# Side-chain swaps in a minibinder against a Chloroflexota ester cyclase

The target was an ester cyclase from Chloroflexota, possibly a single domain of the full protein.

Target sequence: MDTQKRGYLMTTDDNKALVQRFYDEVINQKNLAALDQFVSPNAVNHTIPAGLPQGPSQFLGLHLNAFPDAKATVEDLLADGDKVIARVSFRGTHQGAFGSINPRGKPITVMAINIFRITNGKMVEHWGLADRLNALQQLGVVPPRGQLS

Starting minibinder, 72 residues: MEEDPELNEEEAEEWIRIIRQQRSAILSGKLPPSLDLMQVVLNQAMRSKNAEVLVNLYKYLLAIIRKIEENQ

The two are predicted to dock like this:
Amino acid sequence: MDTQKRGYLMTTDDNKALVQRFYDEVINQKNLAALDQFVSPNAVNHTIPAGLPQGPSQFLGLHLNAFPDAKATVEDLLADGDKVIARVSFRGTHQGAFGSINPRGKPITVMAINIFRITNGKMVEHWGLADRLNALQQLGVVPPRGQLS
Amino acid sequence: MEEDPELNEEEAEEWIRIIRQQRSAILSGKLPPSLDLMQVVLNQAMRSKNAEVLVNLYKYLLAIIRKIEENQ
């Protein structure tokens, strides 16, 4: 059990449940039609790289197209005020294009931390931090780290 | 099968110290906040299953976001 901060647990239990349901119902069920139940139409993602779709549906659709068997496992879930932090493990097989990266047929596992700001039961902001270099190495797009041997 | 092992107790304490020091530097203005800095610390600590390391990591990430928002 992570260390609790008493001042914010009472206001954030519904927000943690929303985030868990987002992973269960949208991501793991591949059900982008349900996205509006979780994400505000005006939501801002602060960490989507330039050149990728900035809208939530298009961004998630890119990932689900590339990894049709994607599975997100929520490893940690912590609330702090109006924010929820989720540490998640994503697994999938690269079977579709991811932007300009043609499918490589390789499995990946990527740890990520996603931070959501939640207002009135909807996600309104997102900061996503994934081990992107590791993912590219697993796909064979970038050489393995430490090519000394 | 190349995977870094989980942190032992000594490594976990060292990471907690590093994370706290970086968080303090961000909050005091000695180190500019950046999303790239978040990624570096995350890459080094995110595999930990040590609850105290993870709590300190989460506090650090929230501090960076706060300082970025304050600077805009």

The site lay mostly on the target's strands, where the hydrophobic Leu78, Ile85, Met111, Ile113, Ile115, Trp127 and Leu129 sat among the charged Asp76, Lys83, Arg87, Arg117 and Glu125. The binder faced it with helices 2 and 3.

All structures and outcomes came from computational prediction, with nothing measured at the bench. Each design was built on, and compared with, the best so far, called the baseline.

## Leu42Ala

The Leu42Ala swap was predicted to be strongly affinity-enhancing. On binder helix 2, leucine had rested against the target's Ile113 and Leu129. Alanine kept only Leu129, but the binder's Gln39, Arg47 and Tyr58 gained packing against the target's Leu129, Met111 and Arg87, respectively. The smaller side chain probably let the helices settle closer. This design became the baseline.

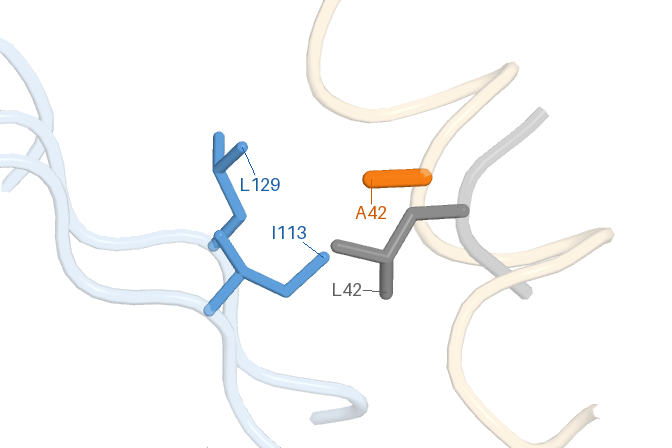
Leu42Ala beside target Ile113 and Leu129, with the old side chain gray, the new one orange and target residues blue. These views use one predicted model apiece and draw its polar contacts as dashes; the text follows the consensus of the predictions, so the two can differ.

## Met1Tyr

Relative to the baseline, Met1Tyr made a better predicted binder. The binder's terminal methionine had no stable partner, whereas tyrosine lay against target Met111. Binder Ala42 and Ala45 also reached target Ile113, and Ala45 gained a backbone hydrogen bond to target Arg87. These gains apparently outweighed losses that included binder Arg47's salt bridge to target Asp131. The swap was kept.

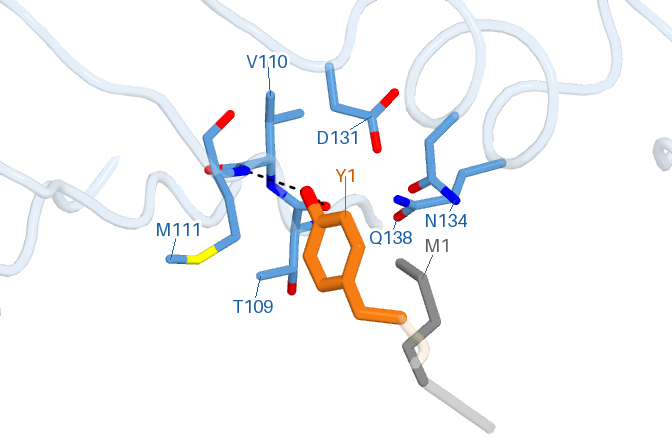
Met1Tyr with target residues including Met111, Asp131 and Asn134.

## Leu54Tyr

With Leu54Tyr, the binder was predicted to fall far short of the baseline. Leucine on helix 3 had only grazed the target's Asp76 and Arg87, and the variant could not be placed reliably on the target. A rigid ring may have been too bulky here, though no contacts could confirm that. Leucine stayed.

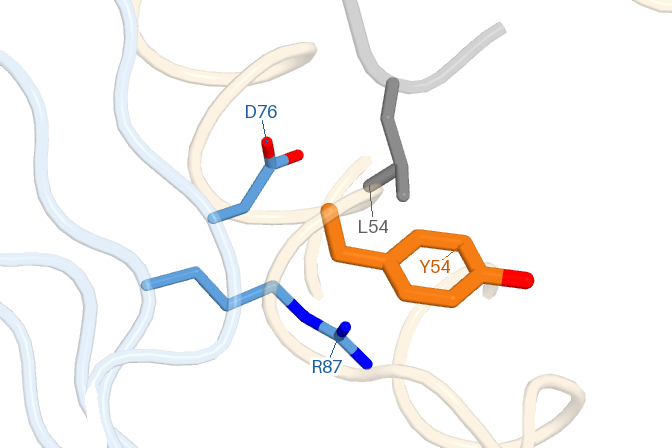
Leu54Tyr laid onto the baseline's pose, near target Asp76 and Arg87.

## Ile65Met

Ile65Met sharply diminished modelled binding. On helix 3, methionine kept isoleucine's contacts with the target's Ile115 and Trp127 and added Lys83. Elsewhere, binder Tyr58 gained a hydrogen bond to target Arg87, but binder Ala45 and Met46 lost their backbone bonds to it, and binder Leu61 left target Ile115. The longer, flexible chain may have shifted the helices, and it was not kept.

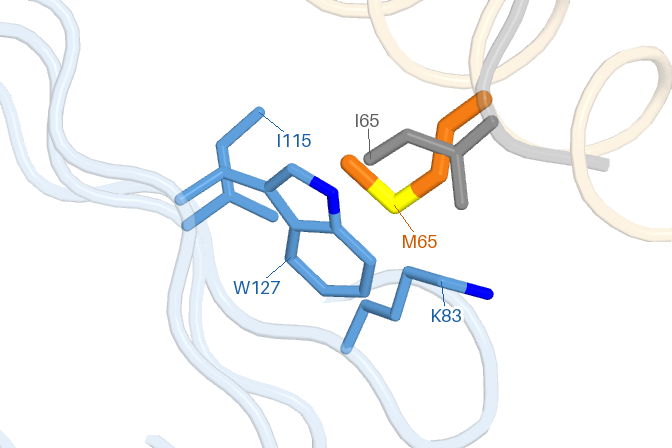
Ile65Met among target Lys83, Ile115 and Trp127.

## Gln39Asp

Compared with the baseline, the binder carrying Gln39Asp showed a loss of predicted affinity. Glutamine on helix 2 had packed against target Leu129, while aspartate scarcely reached Leu129 or Ala130. New contacts formed elsewhere, but binder Tyr1 lost target Met111 and binder Ala42 lost target Ile113. A short, charged group probably covered the leucine poorly, and glutamine stayed.

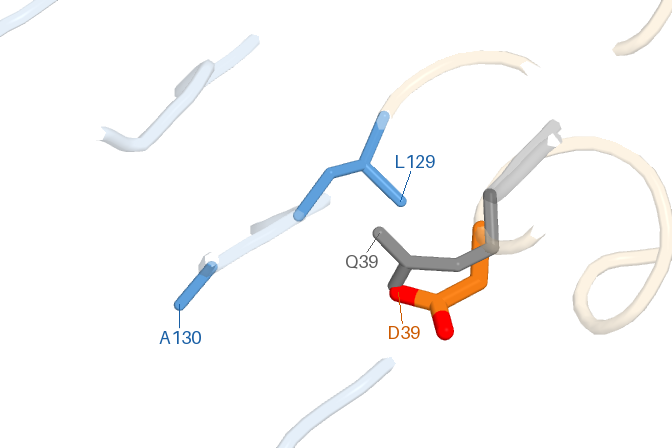
Gln39Asp beside target Leu129 and Ala130.

## Ala45Asp

Ala45Asp was computed to be strongly affinity-reducing. This helix 2 alanine had touched target Ile113 and made a backbone hydrogen bond to target Arg87. The variant had no trustworthy bound arrangement, so the cause was uncertain, although burying a carboxylate against isoleucine would be costly. The swap was dropped.

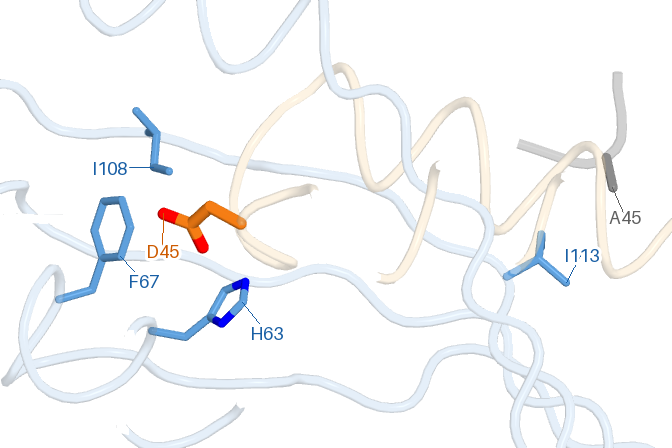
Ala45Asp laid onto the baseline's pose, with target His63, Phe67, Ile108 and Ile113.

## Tyr1Ser and Leu54Arg

Together, Tyr1Ser and Leu54Arg made a better predicted binder than the baseline. Serine gave up the packing on target Met111 and only brushed Asp131 and Asn134. On helix 3, arginine turned leucine's marginal contacts into a salt bridge with target Asp76 and packing against target Arg87, despite their like charges. Binder Tyr58 gained a hydrogen bond to Arg87 as binder Ala45 and Met46 lost theirs. The salt bridge was a plausible contributor, but neither swap was tested alone. Both entered the baseline.

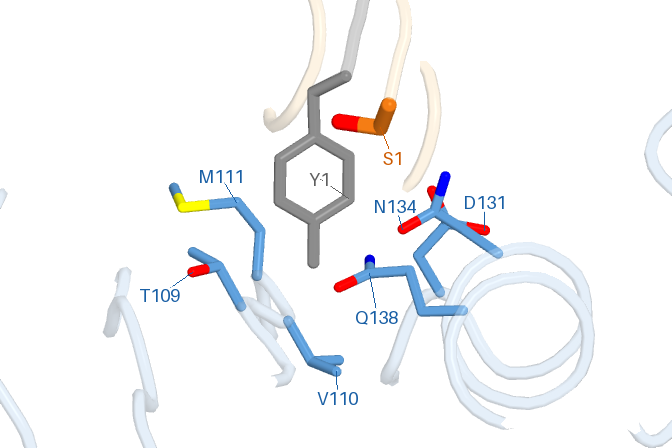
Tyr1Ser with target residues including Met111, Asp131 and Asn134.

## Ala45Trp and Glu69Asp

With Ala45Trp and Glu69Asp, the binder was predicted to underperform the baseline by a wide margin. Ala45 had lightly touched the target's Arg87 and Ile113, while Glu69 on helix 3 had formed a salt bridge with target Arg117, close to target Glu125. No dependable placement emerged for the variant. Tryptophan may have crowded the interface, or aspartate may have fallen short of Arg117. Neither was kept.

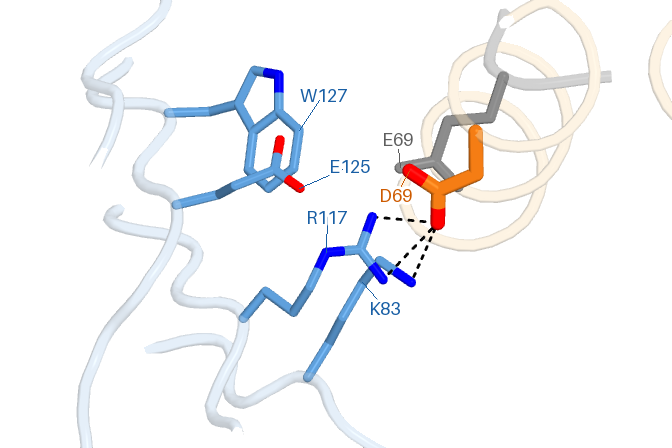
Glu69Asp with target Lys83, Arg117, Glu125 and Trp127.

## Met38Trp

Met38Trp diminished computed binding. Methionine on helix 2 had lain against the target's Trp127 and Leu129, whereas tryptophan spread over Ile113, Ile115, Trp127 and Gly128. Despite this broader coverage, two hydrogen bonds disappeared: binder Gln39 to the backbone of target Ala130, and binder Tyr58 to target Arg87. The ring seemed to gain its packing at their expense, and methionine stayed.

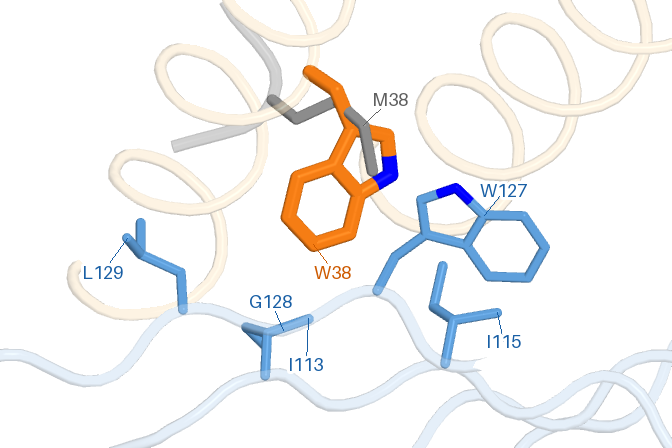
Met38Trp among target Ile113, Ile115, Trp127, Gly128 and Leu129.

## Ile65Met with Ser1 and Arg54 in place

Against the updated baseline, Ile65Met showed a loss of predicted affinity. Methionine again added the target's Lys83 to Ile115 and Trp127, while binder Glu69 moved its salt bridge from target Arg117 to Lys83. Losses in two backgrounds suggested that compact, branched isoleucine fitted this patch better, and it was retained.

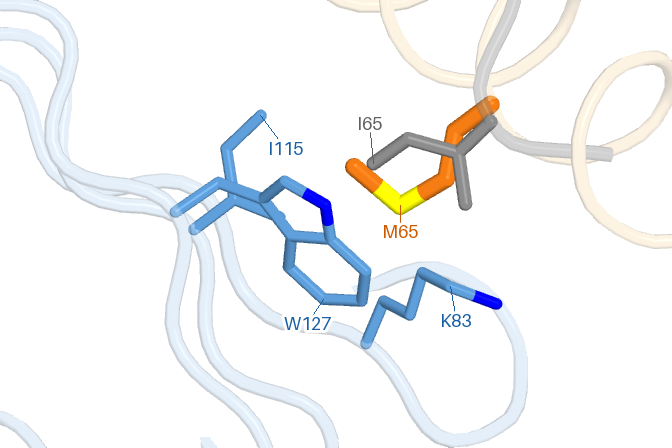
Ile65Met beside target Lys83, Ile115 and Trp127.

## Ser1Ala and Tyr58Asn

The pairing of Ser1Ala and Tyr58Asn was predicted to be affinity-reducing. Position 1 went from faint contacts to no persistent ones. On helix 3, Tyr58 had hydrogen-bonded to the target's Asp76 and Arg87 and packed against Asp76, Leu78 and Ile85, whereas asparagine reached only Ile85. Losing tyrosine's reach seemed the likelier cause, though the swaps were not separated. Both were dropped.

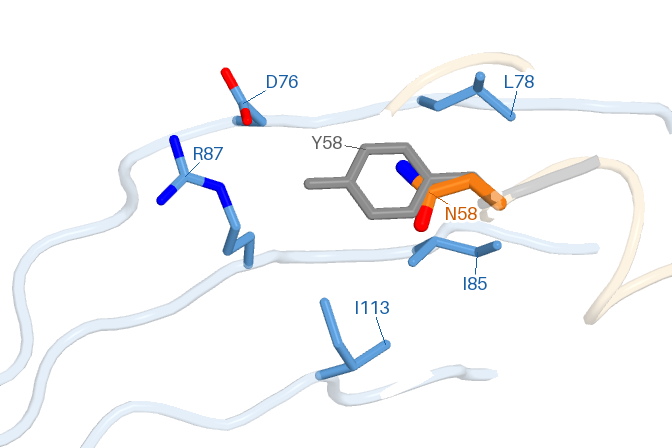
Tyr58Asn with target Asp76, Leu78, Ile85, Arg87 and Ile113.

## Ala42Thr

Relative to the baseline, Ala42Thr made a far poorer predicted binder. Threonine met the same target residues as alanine, Ile113 and Leu129. However, binder Met38 came away from Leu129, and binder Gln39 and Tyr58 lost their hydrogen bonds to target Ala130 and Arg87. Like the original leucine, threonine probably took up too much room, and its branching also suits helices less well. Alanine stayed.

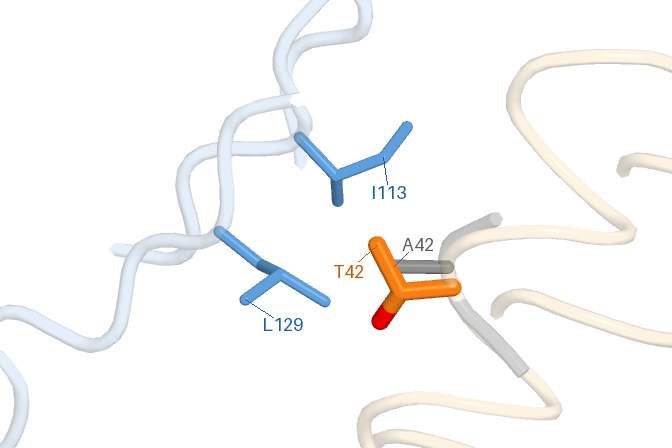
Ala42Thr beside target Ile113 and Leu129.

## Arg54Asn and Tyr58Phe

With Arg54Asn and Tyr58Phe, the binder was predicted to trail the baseline badly. Asparagine replaced the salt bridge to target Asp76 with a hydrogen bond. Phenylalanine kept the ring packing but, lacking a hydroxyl, lost the hydrogen bonds to the target's Asp76 and Arg87. This suggested that the polar network mattered, without showing which swap cost more. Neither was carried forward.

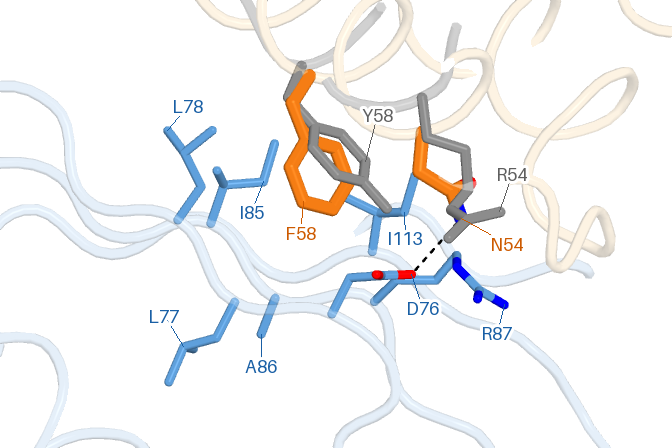
Arg54Asn and Tyr58Phe with target residues including Asp76, Leu78, Ile85 and Arg87.

## Leu61Glu and Ile65Leu

Leu61Glu with Ile65Leu, both on helix 3, diminished modelled binding. Glutamate kept target Ile115 and added Ile85, putting a charge against hydrophobic side chains. Leucine at 65 kept the target's Ile115 and Trp127 and added Lys83, as methionine had. Binder Met38 lost Trp127, and binder Tyr58 lost its bond to target Arg87. Either charge burial or altered shape could have been responsible, and both swaps were discarded.

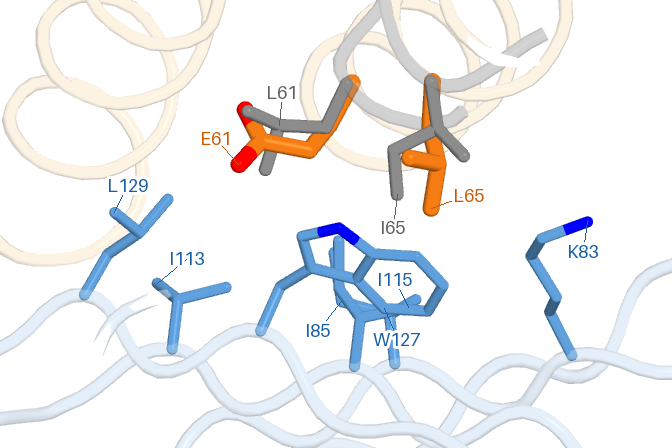
Leu61Glu and Ile65Leu with target residues including Lys83, Ile85, Ile115 and Trp127.

## Gln39Arg

Compared with the baseline, the binder carrying Gln39Arg showed a large loss of predicted affinity. Glutamine had covered target Leu129 and hydrogen-bonded to the backbone of target Ala130, while arginine merely skimmed the target's Thr47 and Leu129. Taken with the aspartate result, this pointed to a preference for a neutral amide of intermediate length. Glutamine stayed.

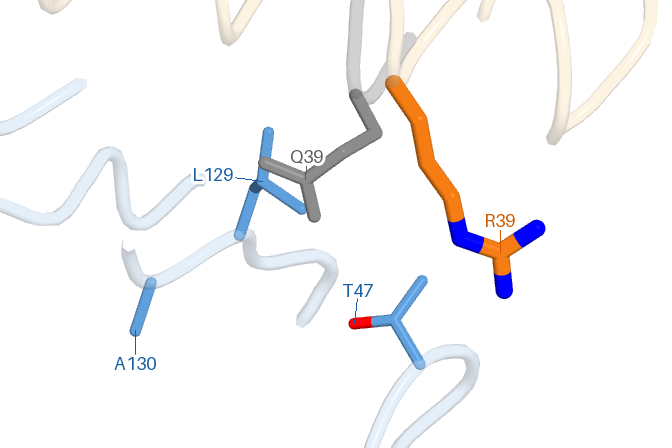
Gln39Arg near target Thr47, Leu129 and Ala130.

## Met46Gly

Met46Gly was predicted to be roughly affinity-neutral. Methionine on helix 2 had contacted the target's Met111, Ala112, Ile113 and Asp131. Glycine made only a backbone hydrogen bond to target Arg87, while binder Ala45 regained target Ile113. A closer approach may have compensated, but the contacts did not fully explain why so much packing was dispensable. The baseline was unchanged.

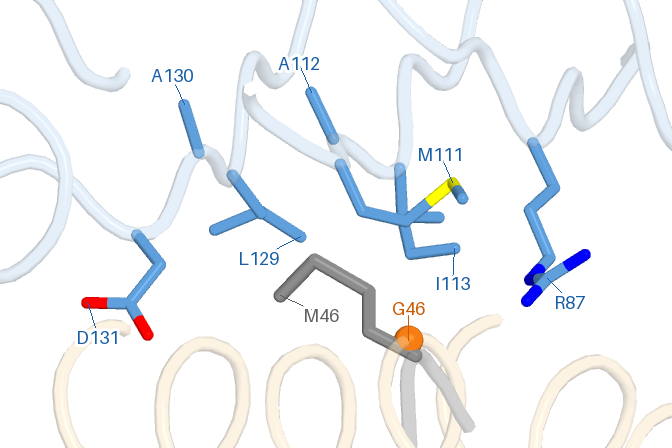
Met46Gly with target residues including Arg87, Met111, Ala112, Ile113 and Asp131.

## Met1Ser, Leu42Ala and Leu54Arg combined

The best design differed from the start by Met1Ser (by way of tyrosine), Leu42Ala and Leu54Arg. It was predicted to bind far better than the start, with a confidently modelled interface.

Its sequence: SEEDPELNEEEAEEWIRIIRQQRSAILSGKLPPSLDLMQVVANQAMRSKNAEVRVNLYKYLLAIIRKIEENQ

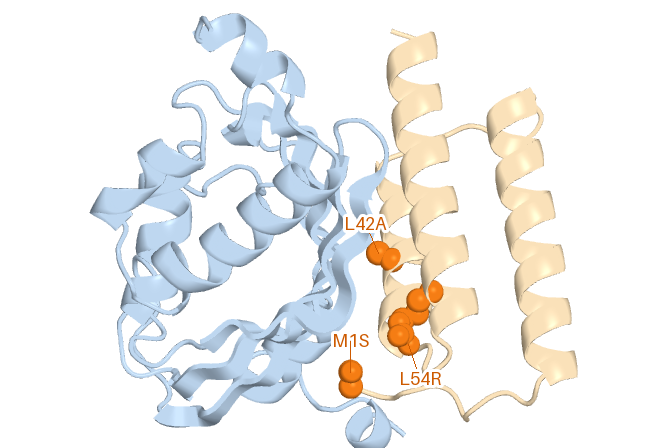
The whole complex, with the target pale blue, the binder pale orange and the changed side chains Ser1, Ala42 and Arg54 as orange spheres.

## What the target wanted from a binder

On binder helix 2, the predictions favored a close fit over the target's Ile113, Trp127 and Leu129: alanine at 42, flexible methionine at 38, and glutamine at 39 to reach the backbone of target Ala130. Position 45 fared best as alanine, while 46 tolerated losing its side chain.

On helix 3, they favored Arg54 and Tyr58 together facing the target's Asp76 and Arg87, and isoleucine at 65 against the target's Ile115 and Trp127. The binder's Val55, Leu61 and Leu62 supplied further hydrophobic packing, and its Glu69 paired with target Arg117, although none of these four was tested alone.

The predictions argued against larger side chains at 42, aromatic bulk at 38 or 54, either charge at 39, aspartate at 45 and methionine at 65. Touching more target residues was a poor guide when it cost hydrogen bonds or packing elsewhere.